Researcher: An exposed tryptophan on a helix stands out on this target, a TusA-family sulfurtransferase from the TACK archaea. The binder is a nanobody. Both chains are numbered sequentially, without an antibody scheme.
Target sequence: MDIEKLDVRGKMCPLPVAFTKRKLDAMASGQLLEVTGEGELEFDNVQRWVKNQGHEVVEASRSGGEFKVLVKKR
Starting nanobody: QVQLQESGGGLVQAGGSLRLSCAASGRTDSLELMGWFRQAPGKEREFVATIFFSDGRTYYTDSVKGRFTISRDNAKNTVYLQMNSLKPDDTAVYYCAALDKYVTPYNPASDLYYWGQGTQVTVSS
What surrounds that tryptophan, and how are changes judged?

Modeller: It is target Trp49. Binder Tyr59, in CDR2, packs on it and on target Val17, Asn45 and Arg48. Nearby, binder Phe52 covers target Pro14, Val17 and Ala18. CDR3 runs along target Arg22, Phe19, Leu15 and Lys11, and binder Glu32 in CDR1 forms a salt bridge with Arg22. The structures are computed models, and binding effects are estimated in silico from a model's interface score, not measured.

Researcher: Trial 1 combines Y59W in CDR2 with V103P and P105F in CDR3. How does it fare?

Modeller: It is inferior by the score, so the start remains the best design so far. Tyr59 packs around Trp49, Val103 makes a backbone hydrogen bond to Arg22, and Pro105 packs on Phe19. The new contacts cannot be placed reliably. One likely factor is that proline has no backbone NH to offer at 103, but the three replacements are not separated.

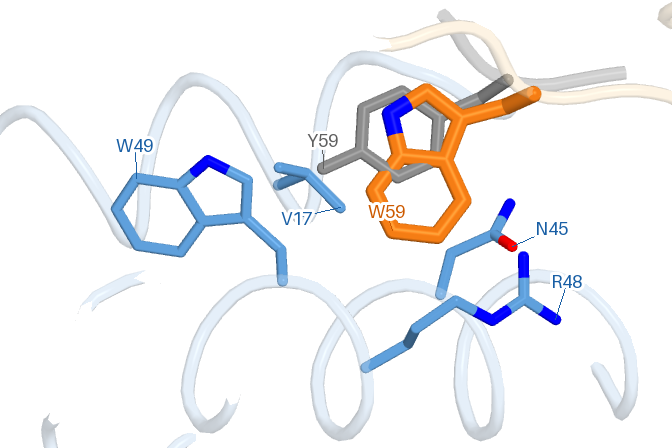
Close-up of Y59W, with the old side chain gray, the new one orange and target residues Val17, Asn45, Arg48 and Trp49 blue. Here and below, any dashes link polar atoms that lie close in one sampled model; the description keeps to bonds found in a majority of the models.

Researcher: Trial 2 has T50D and S54V in CDR2, plus Y102L in CDR3. What happens?

Modeller: This is a poorer predicted binder, and none of it is kept. Thr50 packs on target Pro14, while Ser54 and Tyr102 only graze Lys21 and Arg22. The model is unsure of the replacements' contacts. A charged Asp50 probably suits nonpolar Pro14 poorly, though its share of the loss is unknown.

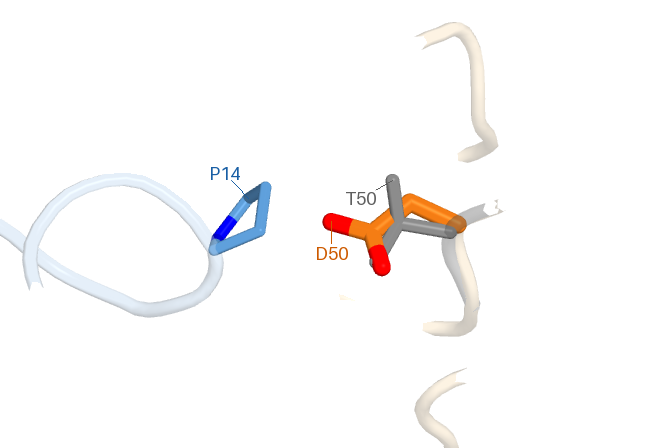
Close-up of T50D laid onto the earlier design's pose, with target Pro14.

Researcher: In trial 3, Y59W returns, now with L99D in CDR3. Does the new pairing matter?

Modeller: It shows a predicted loss, and the starting design still leads. Leu99 packs on target Leu15, so a charged aspartate there plausibly gives up a greasy contact. The variant's own contacts are unclear, and the tryptophan is again not tested alone.

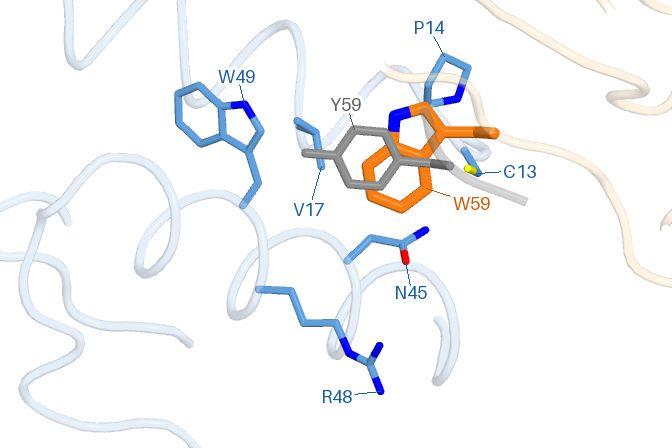
Close-up of Y59W, with target residues including Pro14, Asn45, Arg48 and Trp49.

Researcher: Trial 4 stays within CDR3: K101E, V103T and Y106D. What is the verdict?

Modeller: The trio is predicted to bind better, and all three replacements are carried forward. Residues 101 and 103 keep their backbone hydrogen bonds to Arg22, and residue 106 has no steady target contact before or after. A likely contribution is charge: Glu101 puts a negative side chain near Arg22 where Lys101 had a positive one. The individual shares remain unknown.

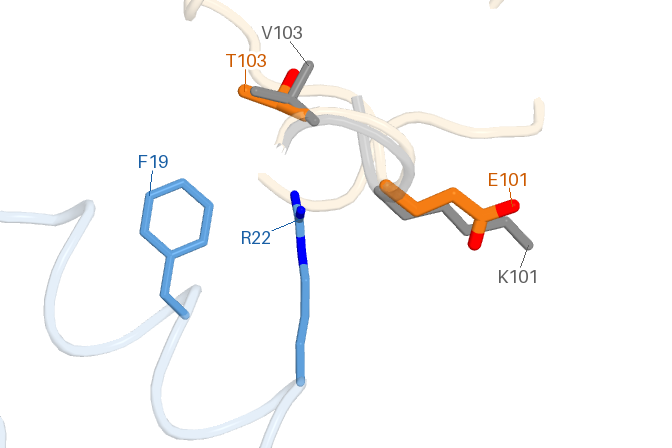
Close-up of K101E and V103T, with target Phe19 and Arg22.

Researcher: Trial 5 pairs Y59V with E101D. Can a smaller side chain serve at 59, and a shorter acid at 101?

Modeller: Together they are predicted to weaken binding, so Tyr59 and Glu101 stay. Valine has no aromatic ring and is much smaller, which probably leaves Trp49 and its neighbours less covered. The new contacts are uncertain, and E101D could also contribute.

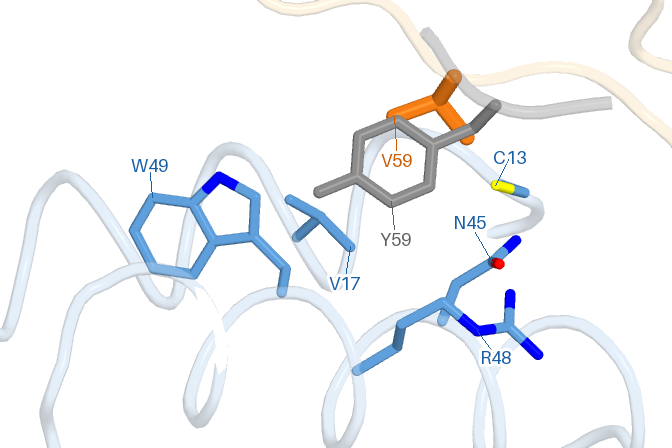
Close-up of Y59V, with target residues including Val17, Asn45, Arg48 and Trp49.

Researcher: Trial 6 makes M34Q in CDR1 and Y113F in CDR3. What does the score say?

Modeller: The pair is superior by the score and joins the best design so far. Tyr113 packs on target Leu15; Phe113 packs on both Leu15 and Pro14. Losing the polar hydroxyl plausibly suits this nonpolar patch. Residue 34 has no steady target contact in either form, so the contacts say nothing about its part.

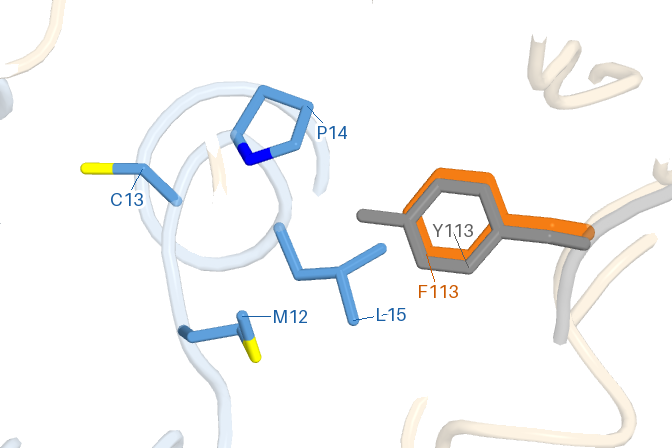
Close-up of Y113F, with target Met12, Cys13, Pro14 and Leu15.

Researcher: Trial 7 is T58L in CDR2 with D100E in CDR3. Is the longer acid tolerated?

Modeller: The combination is a poorer predicted binder and is dropped. Glu100 keeps the backbone hydrogen bond to Arg22, and Leu58 merely brushes Arg48. Elsewhere, Glu32 gains a salt bridge with Lys21, but Leu99 loses its packing on Leu15 and residues 101 and 103 lose their backbone bonds to Arg22. Those CDR3 losses probably outweigh the gain; which replacement causes them is unresolved.

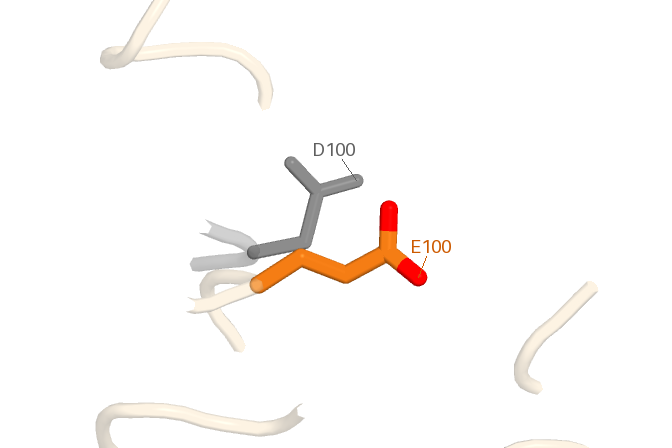
Close-up of D100E, with no target residue close enough to be drawn.

Researcher: Trial 8 puts a large ring and a very small residue into CDR3: T103W and P105G. Where does that lead?

Modeller: To a large predicted loss; Thr103 and Pro105 remain. Trp103 actually packs on more of the target, touching Ala18, Phe19 and Arg22. Gly105, however, gives up the packing on Phe19 and the backbone hydrogen bond to Lys11 that Pro105 makes, and Asp100 loses its bond to Arg22. Having no side chain at 105 is a plausible part of the cost.

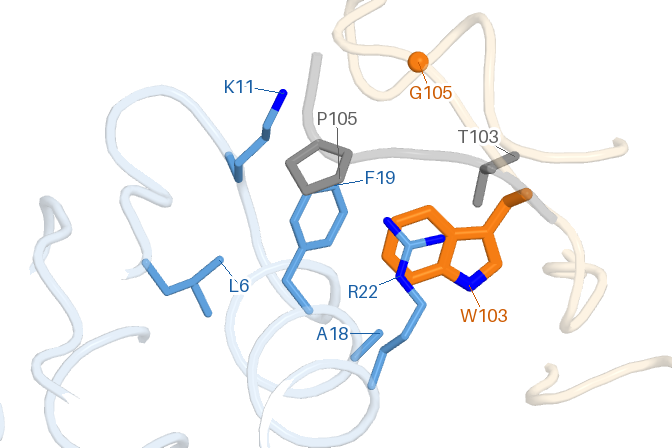
Close-up of T103W and P105G, with target residues including Lys11, Ala18, Phe19 and Arg22.

Researcher: Trial 9 joins L33M in CDR1, F52L in CDR2 and D100E in CDR3. How does that set rank?

Modeller: It is far inferior by the score, and nothing is retained. Leu33 packs on Pro14, and Phe52 spans Pro14, Val17 and Ala18. Leucine at 52 is still greasy but lacks the aromatic ring, which may matter on this surface. With no reliable view of the new contacts, the loss cannot be assigned.

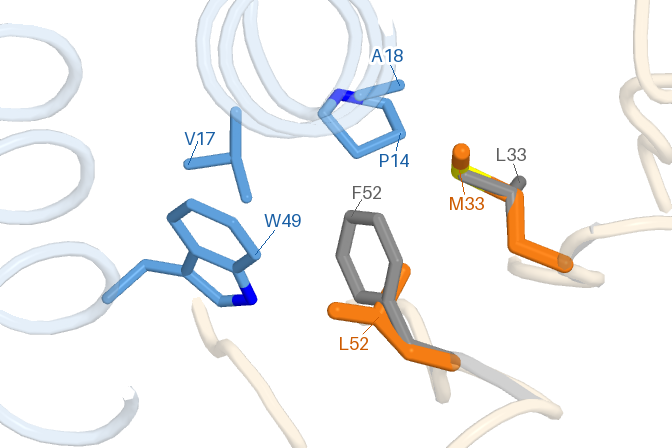
Close-up of F52L and L33M laid onto the earlier design's pose, with target Pro14, Val17, Ala18 and Trp49.

Researcher: Trial 10 tests S54G in CDR2 and E101K in CDR3. What is the effect?

Modeller: It is predicted to bind worse, so Ser54 and Glu101 stay. Lys101 keeps the backbone hydrogen bond to Arg22, but its side chain brings positive charge back beside a positive residue, a likely disadvantage. Gly54 also loses a slight touch on Lys21.

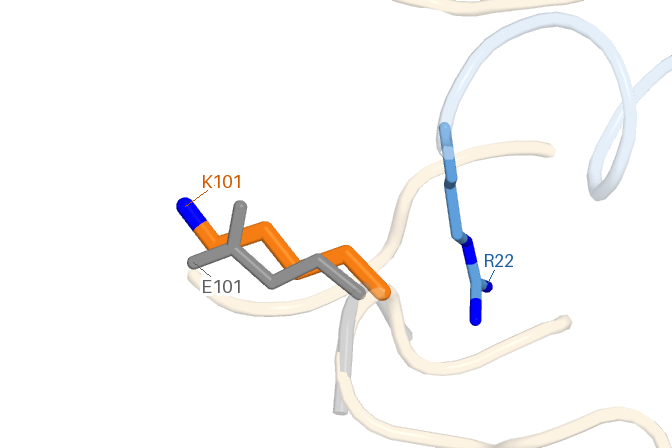
Close-up of E101K, with target Arg22.

Researcher: Trial 11 brings F52V in CDR2 together with Y102I and L112V in CDR3. Are these smaller side chains enough?

Modeller: Not by the score: the predicted loss is large, and the best design so far is unchanged. Phe52 covers Pro14, Val17 and Ala18, while Leu112 packs on Lys11 and Leu15. Valine offers less surface at both places, a plausible reason, although the variant's contacts are not settled.

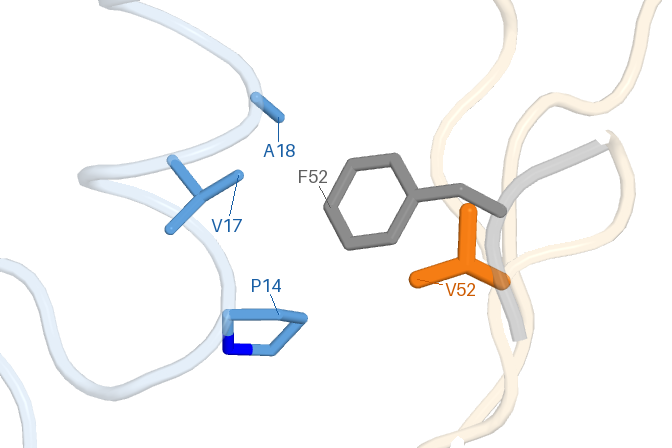
Close-up of F52V, with target Pro14, Val17 and Ala18.

Researcher: Trial 12 has S54M and Y59H in CDR2, and T104D in CDR3. What changes?

Modeller: Predicted binding becomes much worse, and all three are set aside. Met54 gains packing on Trp49 and Asn52. His59 hydrogen-bonds to Asn45 but no longer packs on Trp49 or Arg48. The whole pose shifts, and contacts from Phe52, Asp55 and Arg57 disappear. Histidine's smaller, more polar ring may cover Trp49 less well, but the shift prevents a clean assignment.

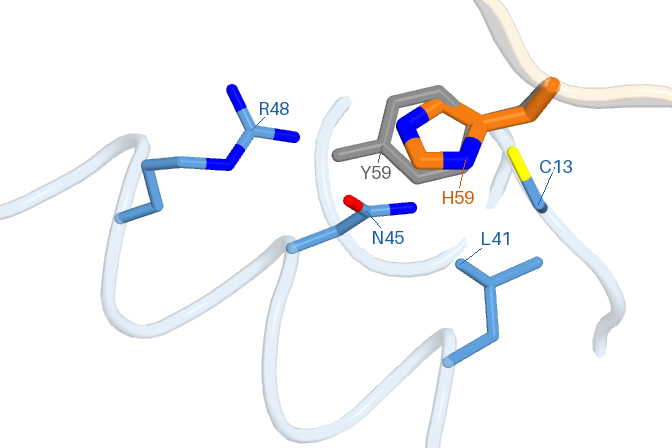
Close-up of Y59H, the old binder laid onto the new pose, with target Cys13, Leu41, Asn45 and Arg48.

Researcher: Trial 13 combines F52R with T104P and P105I. Can arginine replace the phenylalanine?

Modeller: In this company it is a far poorer predicted binder, so Phe52 remains. Arginine's charge probably fits badly against Pro14, Val17 and Ala18. Pro105 also holds Phe19 and Lys11 before the change, so P105I could share the blame; the new contacts are too uncertain to tell.

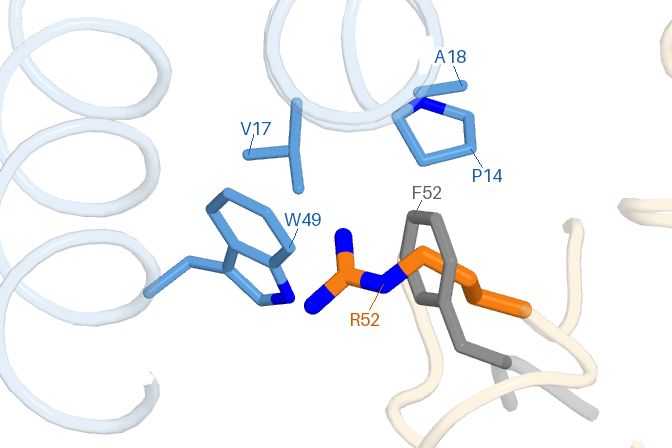
Close-up of F52R, with target Pro14, Val17, Ala18 and Trp49.

Researcher: Trial 14 places two acids: R57D in CDR2 and L112D in CDR3. How do they do?

Modeller: They bring a predicted gain, and both are carried forward. Asp112 still packs on Lys11 and Leu15 and adds a salt bridge with Lys11. Asp57 exchanges Arg57's packing on Asn52 for a hydrogen bond to Gln53. Opposite charge near Lys11 is a likely benefit, though the two replacements are not isolated.

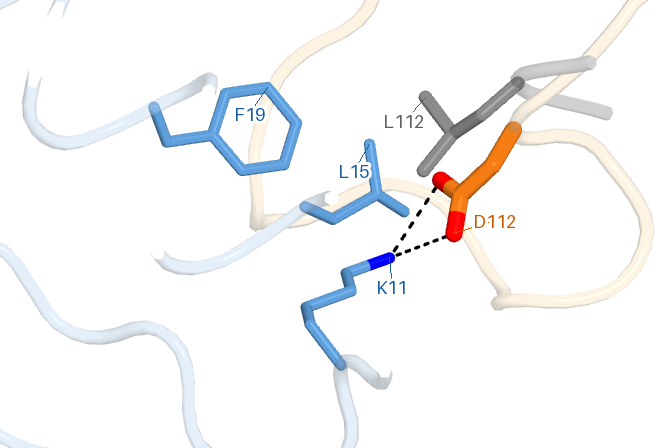
Close-up of L112D, with target Lys11, Leu15 and Phe19.

Researcher: Trial 15 revisits those positions with D57K and D112M, and adds E101Y. What follows?

Modeller: The set is superior by the score and becomes the best design so far. Lys57 keeps the hydrogen bond to Gln53 and packs on Lys21, Trp49 and Gln53. Tyr101 keeps its backbone bond to Arg22 and now packs on it too. Met112 gives up the salt bridge but reaches Phe19 as well as Lys11 and Leu15. Broader side-chain packing plausibly helps, with no single replacement credited.

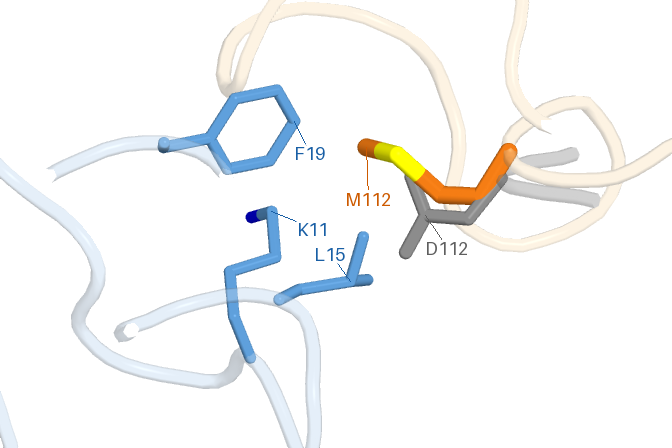
Close-up of D112M, with target Lys11, Leu15 and Phe19.

Researcher: Trial 16 makes K57R in CDR2 and T103V in CDR3. Is keeping the positive charge at 57 sufficient?

Modeller: Apparently not here: the pair is predicted to bind far worse, and Lys57 and Thr103 stay. Arg57 packs on Asn52 and loses Lys57's contacts with Lys21, Trp49 and Gln53. Phe52 also leaves Lys21 and Trp49. Val103 retains its backbone bond, so lost CDR2 contacts are the likelier explanation, not a proven one.

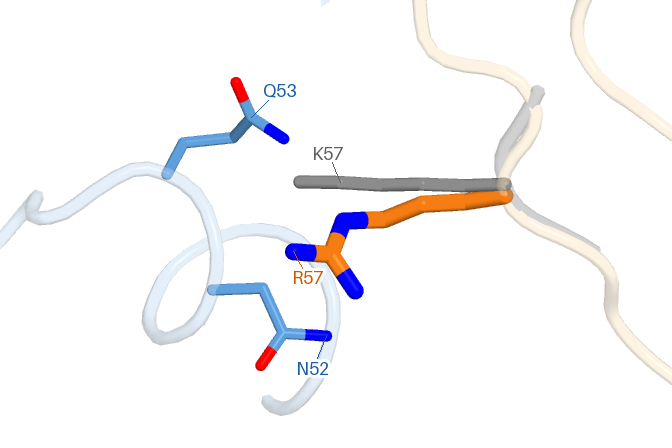
Close-up of K57R, the old binder laid onto the new pose, with target Asn52 and Gln53.

Researcher: Which design finishes best?

Modeller: The one from trial 15, predicted to bind far better than the start.
Final nanobody: QVQLQESGGGLVQAGGSLRLSCAASGRTDSLELQGWFRQAPGKEREFVATIFFSDGKTYYTDSVKGRFTISRDNAKNTVYLQMNSLKPDDTAVYYCAALDYYTTPDNPASDMFYWGQGTQVTVSS

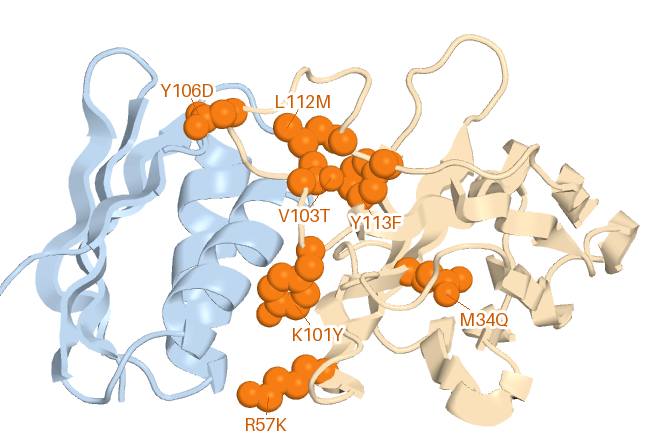
The whole final complex, target pale blue and binder pale orange, with side chains that differ from the start as orange spheres.

Researcher: What does this target want from a binder?

Modeller: The predictions favor an aromatic CDR2 surface around Trp49. Keep Tyr59: Trp, Val and His all appear in losing sets. Keep Phe52 too, since sets with Leu, Val or Arg do much worse. At 57, lysine is the best supported choice, reaching Trp49 and Gln53; arginine is not an equal substitute in the sets tried.

In CDR3, keep the backbone bonds to Arg22 from residues 100, 101 and 103. Asp100 is favored over Glu, and Thr103 sits in the winning sets. At 101, Glu and then Tyr accompany gains, while a return to Lys accompanies a loss. Pro105 should stay against Phe19. Position 112 accepts Asp as a partner for Lys11, or Met for broader packing, and Phe113 suits Pro14 and Leu15.

Avoid positive side chains beside Arg22 and undersized ones over Trp49. Two close like-charge pairs also remain in the final model: binder Asp55 with target Asp25, and binder Lys65 with target Arg48. Because most replacements are tested together, these are preferences, not isolated effects, and real binding is unknown.